The target was a DUF2505 domain-containing protein from Gammaproteobacteria, possibly just one domain of it: MPSTSHYRFQFERSSEQINQAYSDPRYFERMAQAIGGLNVQVLEGRLDAQRMRTVMRMHLDPITPLPGFARKIINGAITITHTVEWNAADRSGSMEVIAAHIPYRATSRMRLESVADTTTDVVSDWTLSIRLPLVGSALERIADEEVRLRLQAECDACDQLMTGA

The starting design was a minibinder of 63 residues: MTIEEIIKYVRENVKDLNDRPMIQEVLDFFKSQGIKRVLLRSTKDEDGNPLIQVDYYDENKRR

Here is the predicted structure of the unmutated complex.
């Protein structure tokens, strides 16, 4: 059974500023590095009529220590393909993460909710599936916490990411 | 099912000895996460072949 989660992270930026950042493929390249992506490789990056799309390949080391059963399957950095699509007109988008050597797939729908002039919630709904015998649901629980930690890392890096550094 | 009931089921029905230690590690992990109840769930892999997962009831998370 796939794992589902709802996340809300508050950025001290206007929704206009976040929409502009999310409309730039280079934002997501910087974000990938800020959340711990290694050897980030942009495979596709385009903006067409207020629609942004990136496809990136990267390696991720797990943030939290893995239990023994997980280490038997995950023996180092995980290679993933990370896809983002953003629609600047309605300030919403999606993400997809697929792993190279594990039947892992995560998808999300994201949107901006303005809270105040300089405060915006990035709201996302995630579905995460690991189709492995016996361990899949346990691995999904581990991976869901990893998603939460990566989203927190993006939020924590807001000043750096928004200034284009 | 309780964790003890699942262990009995596994011992009686899982023939591959390599799977038995892994299942115990999964159950121990769920216990460390505060999971009180687990089940065996039939699903499919990426190729459509049947597979069995040790799944759980998450009392603190609505789905």
């Amino acid at each position: 059974m796939p794992s589902t989660s709802h996340y809300r992270f508050q950025f001290e930026r206007s929704s206009e500023q976040i929409n502009q950042a999310y409309s730039d493929p280079r934002y997501f390249e910087r974000m990938a590095q800020a959340i711990g992506g290694l050897n980030v490789q942009v495979l596709e990056g385009r903006l067409d009529a207020q629609r942004m799309r990136t496809v990136m390949r990267m390696h991720l080391d797990p943030i939290t220590p893995l239990p023994g059963f997980a280490r038997k399957i995950i023996n180092g950095a995980i290679t993933i393909t990370h896809t983002v699509e953003w629609n600047a007109a309605d300030r919403s988008g999606s993400m997809e993460v697929i792993a190279a050597h594990i039947p892992y797939r995560a998808t999300s729908r994201m949107r901006l909710e303005s809270v105040a002039d300089t405060t915006t919630d990035v709201v996302s709904d995630w579905t995460l599936s690991i189709r492995l015998p016996l361990v899949g649901s346990a691995l999904e629980r581990i991976a869901d916490e990893e998603v939460r930690l990566r989203l927190q890392a993006e939020c924590d890096a807001c000043d750096q990411l928004m200034t284009g550094a | 099912m309780t964790i003890e009931e699942i262990i009995k089921y596994v011992r009686e029905n899982v023939k591959d000895l390599n799977d038995r230690p892994m299942i115990q590690e999964v159950l121990d992990f769920f216990k460390s996460q505060g999971i009180k109840r687990v089940l065996l769930r039939s699903t499919k892999d990426e190729d459509g072949n049947p597979l069995i997962q040790v799944d759980y009831y998450d009392e603190n998370k609505r789905r």

The site included the target's loop from R131 to L134, the helical residues V135, S137, A138, R141 and I142, and a neighboring patch formed by P67, F69 and K72. The binder met it with its second helix and second strand. The helix lay across the nonpolar side chains, while the strand made backbone hydrogen bonds to the target's L134.

All structures and binding effects described here were predicted by computation, and none is an experimental result. Each design was compared with the reference, meaning the best design up to that point, which at first was the starting sequence.

The first design carried I35→E and ranked worse. In a binder loop, I35 had only grazed the target's R141. Glutamate might have paired with that arginine, but the complex could no longer be placed with confidence, so there were no dependable new contacts to explain the result.

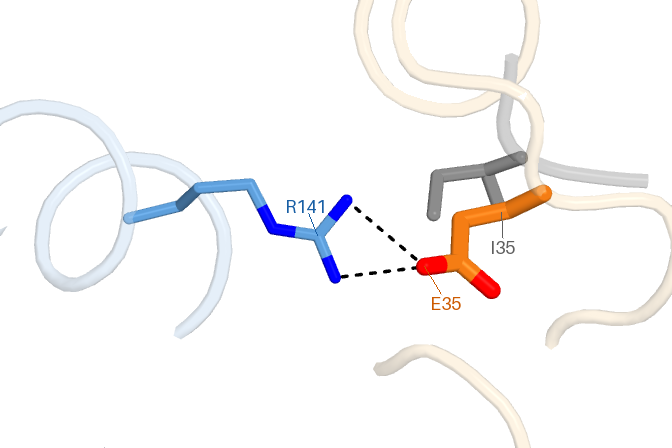
I35→E is shown near R141, with the old side chain in gray, the new one in orange and target residues in blue. Only one of the repeated predictions is pictured each time, with dashes for its possible hydrogen bonds; the text counts only contacts that most of the models share.

D19→S was disfavored by the calculation. On the binder's second helix, D19 had rested against the target's L134. Serine kept no lasting contact, and the binder adopted a different pose, perhaps because the smaller side chain could not reach the leucine.

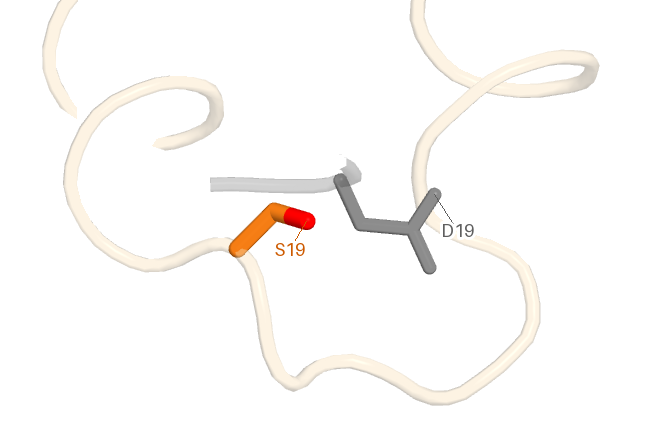
D19→S is shown with the old binder overlaid on the new pose and no target residue in range.

With K44→D, the ranking was essentially unchanged. Both lysine and aspartate at this first-strand position merely brushed the target's R131. Reversing a charge probably meant little at such a marginal contact.

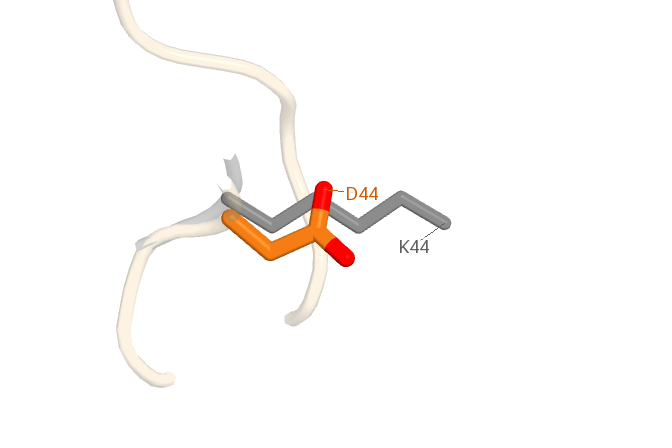
K44→D is shown without target residues, none being near enough to draw.

The substitution Y56→H, on the second strand, ranked worse. Tyrosine had lain against the target's S137, whereas histidine touched R141 and hydrogen-bonded to it. The binder's L51 gained contact with R131, but its Q53 lost a hydrogen bond to S137. The new interactions apparently did not make up for those given up at S137.

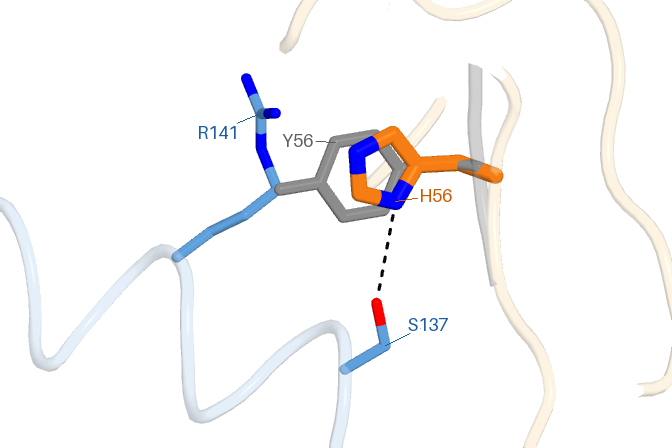
Y56→H is shown with the target's S137 and R141.

Together, E25→K and F29→H left the ranking about level. E25 had touched the target's F69, hydrogen-bonded to its backbone and formed a salt bridge with K72. F29 had nestled among P67, F69, A138, R141 and I142. Neither replacement held a consistent contact, and the binder sat differently. The lost contacts did not explain the tie, and a changed pose said little about either position in the original one. Neither substitution was kept.

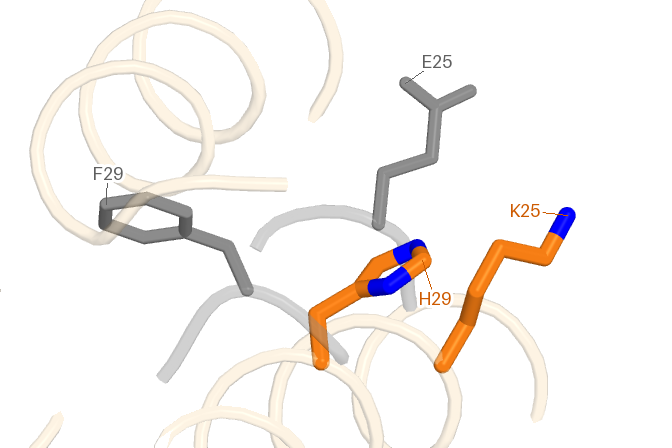
E25→K and F29→H are shown with the old binder superposed on the new pose and no target residue close by.

The calculation disfavored Y56→Q. Glutamine lost the tyrosine's contact with the target's S137 and found no stable alternative. As the pose shifted, the binder's F29 left P67 and its Q33 let go of R141. Considered alongside histidine, this suggested that tyrosine's larger ring helped seat the strand against S137.

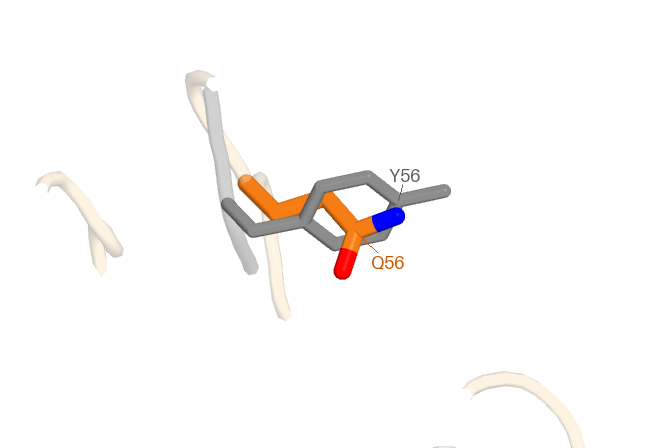
Y56→Q is shown with the old binder laid over the new pose and no target residue within drawing range.

V54→I ranked better and became the reference. Valine, on the second strand, had made a backbone hydrogen bond to the target's L134. Isoleucine preserved it and added side-chain packing against the same leucine, although the binder's D55 stopped packing against S137. The extra carbon probably improved the nonpolar fit while retaining the β-branching that suits a strand.

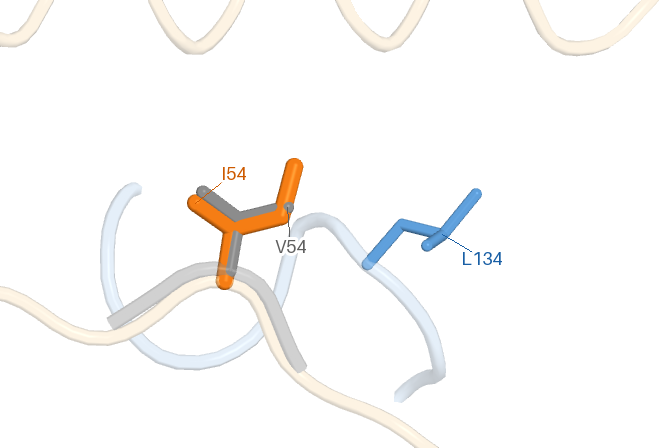
V54→I is shown beside the target's L134.

The pair F29→W and Q53→W was favored by the calculation, and both were carried forward with I54. W29 met the same target residues as phenylalanine, P67, F69, A138, R141 and I142, with a broader ring. Q53 had hydrogen-bonded to S137 and to the backbone of I130 and L132, while W53 instead lay along R131, L132 and P133.

Elsewhere on the binder, I52 gained packing against L134, I54 a backbone hydrogen bond to S137, and Y56 contact with R141. Q33 lost its hold on R141, and R41 parted from the target's M1. Burying more nonpolar surface may have outweighed the lost hydrogen bonds, but neither tryptophan was tested alone, so the gain belonged to the pair.

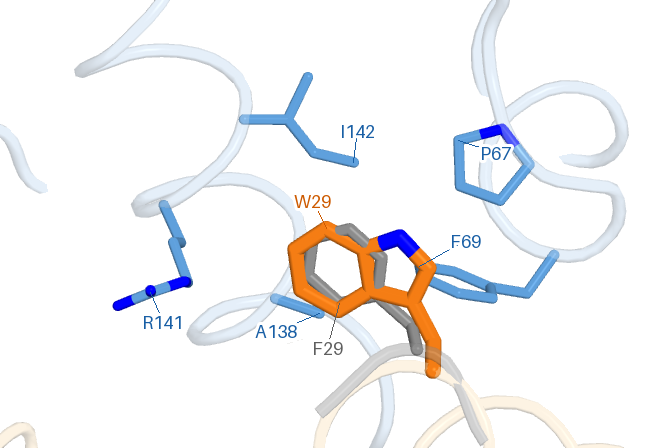
F29→W is shown among the target's P67, F69, A138, R141 and I142.

A design combining M22→Y and E25→F ranked far worse. In the reference, M22 reached the target's F69, K72, L134 and V135, but tyrosine touched only K72. F25 still met F69, yet could make neither glutamate's hydrogen bond to that residue's backbone nor its salt bridge with K72. The loss of methionine's flexible packing, of glutamate's polar interactions, or of both could have caused the drop.

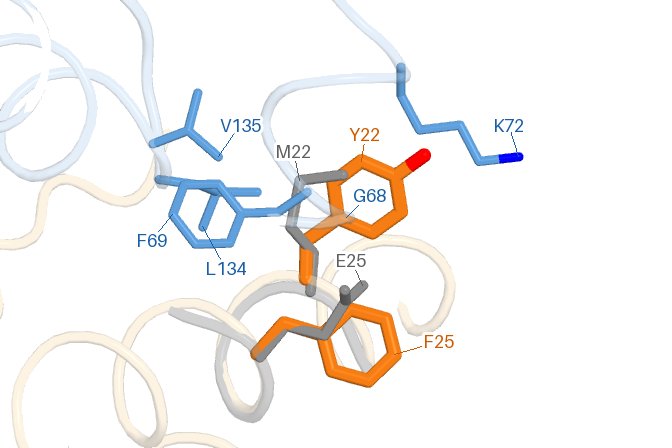
M22→Y and E25→F are shown with the target's G68, F69, K72, L134 and V135.

R63→N, at the binder's C-terminus, made no appreciable difference to the ranking. Arginine had only skimmed the target's M1, P2 and T4, and asparagine made no persistent contact, so there was probably little to lose.

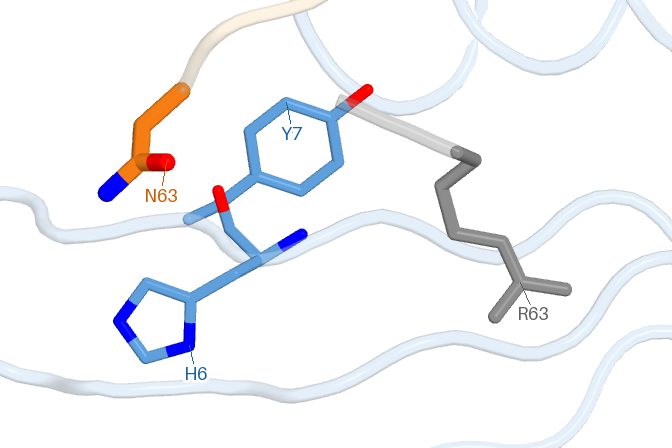
R63→N is shown near the target's H6 and Y7, with the old binder overlaid on the new pose.

The calculation favored D19→I, which joined the reference. Aspartate and isoleucine both contacted the target's L134, so the partner was unchanged and the chemistry differed. A hydrocarbon side chain likely suited leucine better than a carboxylate, which is costly to shield from water.

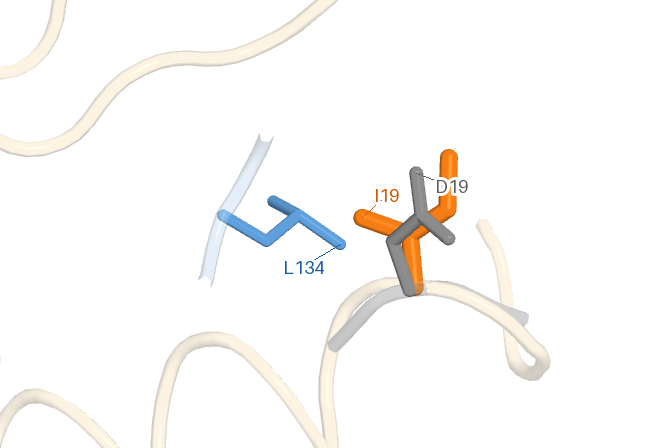
D19→I is shown next to the target's L134.

I19→Q ranked worse than this new reference. Where isoleucine had sat against the target's L134, glutamine made only glancing contact. With the serine and aspartate results, this suggested that position 19 needed both enough bulk to reach the leucine and a nonpolar surface to offer it.

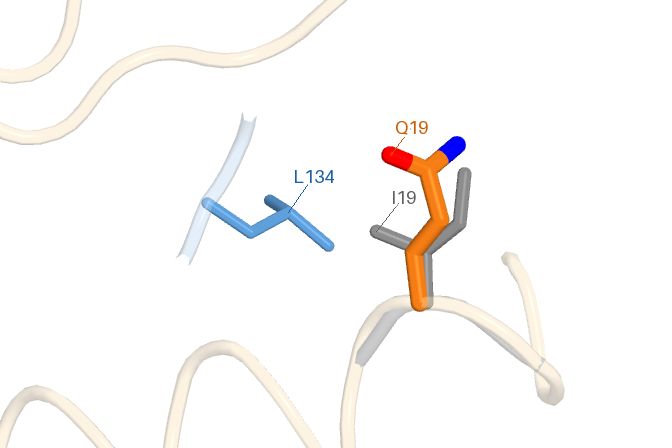
I19→Q is shown with the target's L134.

F30→R was strongly disfavored. This phenylalanine of the second helix had covered the target's S137 and A138, and with arginine no reliable binding arrangement emerged. One possible reason was that a long, charged side chain fitted poorly over these small residues, especially with the target's positive R141 nearby.

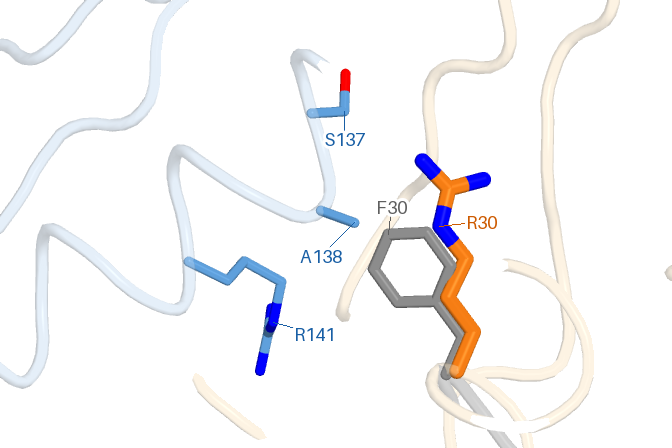
F30→R is shown with the target's S137, A138 and R141.

The design with P21→M and N49→R ranked about the same as the reference and was not adopted. Although these positions belonged to the second helix and second strand, neither engaged the target consistently before or after substitution.

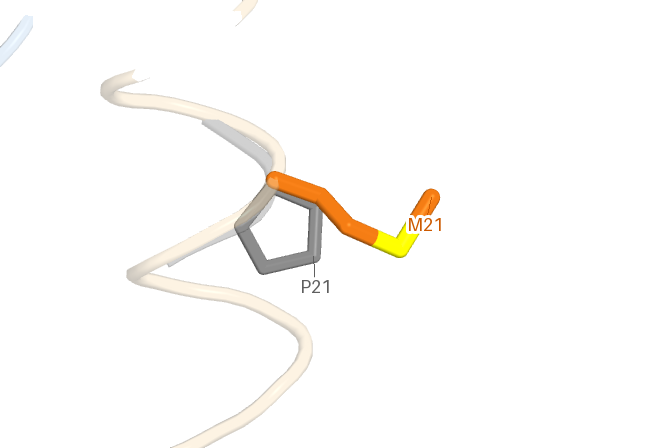
P21→M is shown with no target residue near enough to appear.

N18→E combined with I19→Q ranked worse. Loop position 18 had no regular target partner as either residue. This time Q19 did lie against the target's L134, while the binder's M22 gained contact with K72 and E25 lost contact with G68. Since I19→Q had ranked worse alone, it was the likelier cause, and touching the leucine did not seem to make a polar side chain equal to isoleucine.

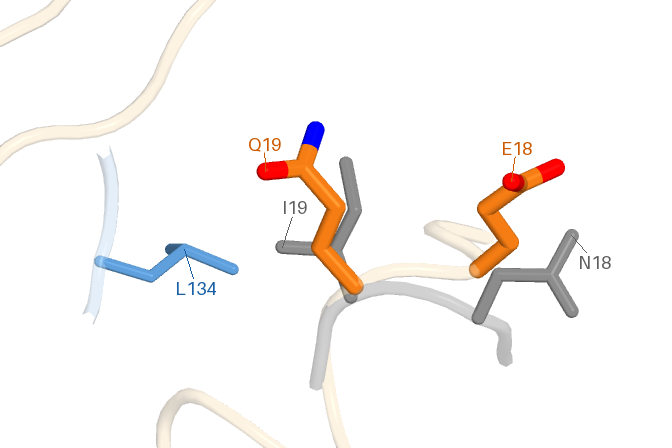
N18→E and I19→Q are shown with the target's L134.

For D47→N, the calculation showed no real preference. Neither side chain at this loop position stayed in contact with the target, which plausibly made the charge unimportant. The reference stood.

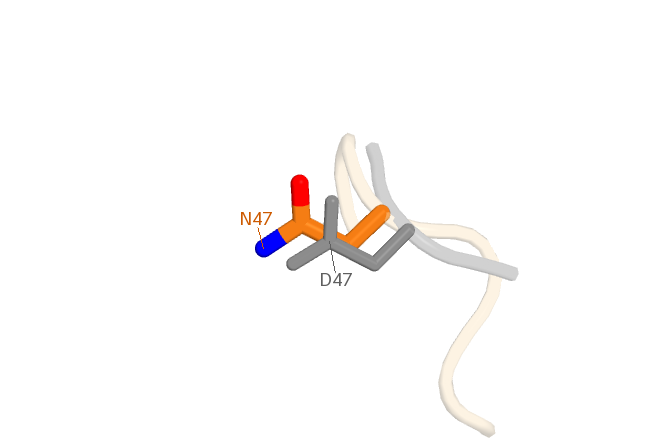
D47→N is shown with no target residue in the vicinity.

The best design overall carried D19→I, F29→W, Q53→W and V54→I, and it ranked far better than the start, with a confidently predicted interface: MTIEEIIKYVRENVKDLNIRPMIQEVLDWFKSQGIKRVLLRSTKDEDGNPLIWIDYYDENKRR

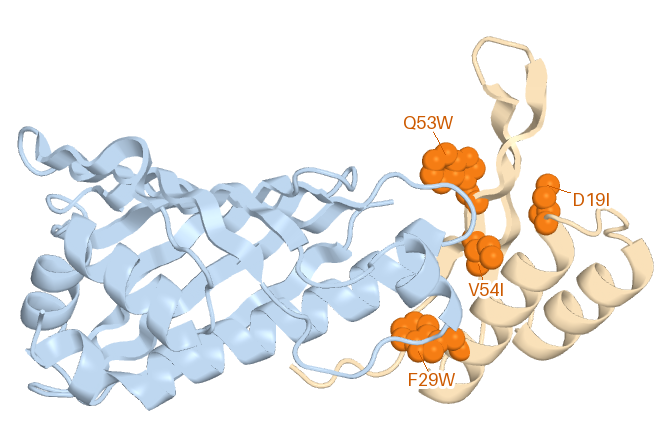
The final complex is shown with the target in pale blue, the binder in pale orange and the side chains that differ from the start as orange spheres.

For this target, the predictions favored nonpolar packing around L134 and its neighbors. In the final model, the binder's I19, M22, I23 and I52 surrounded that leucine, and M22 and V26 covered F69 and V135. Isoleucine was preferred at both 19 and 54, although I54's remaining contact in that model was a backbone hydrogen bond to S137, next to the one from I52 to L134. Large aromatic side chains supplied much of the rest: W29 between the P67 and F69 patch and the helix bearing A138, W53 along R131 to P133, F30 over S137 and A138, and Y56 against S137 and R141. The two tryptophans were favored as a pair.

Polar interactions complemented this packing. The binder's E25 paired with K72 and the backbone of F69, while D58 with R141 and K61 with the backbone of T4 formed contacts that no substitution tested. The predictions argued against small or polar residues at 19, arginine at 30, glutamate at 35, histidine or glutamine at 56, and aromatic rings at 22 and 25 together. They were largely indifferent to the substitutions tried at 21, 44, 47, 49 and 63, and favored fitting nonpolar side chains to the core of the site while keeping its backbone hydrogen bonds.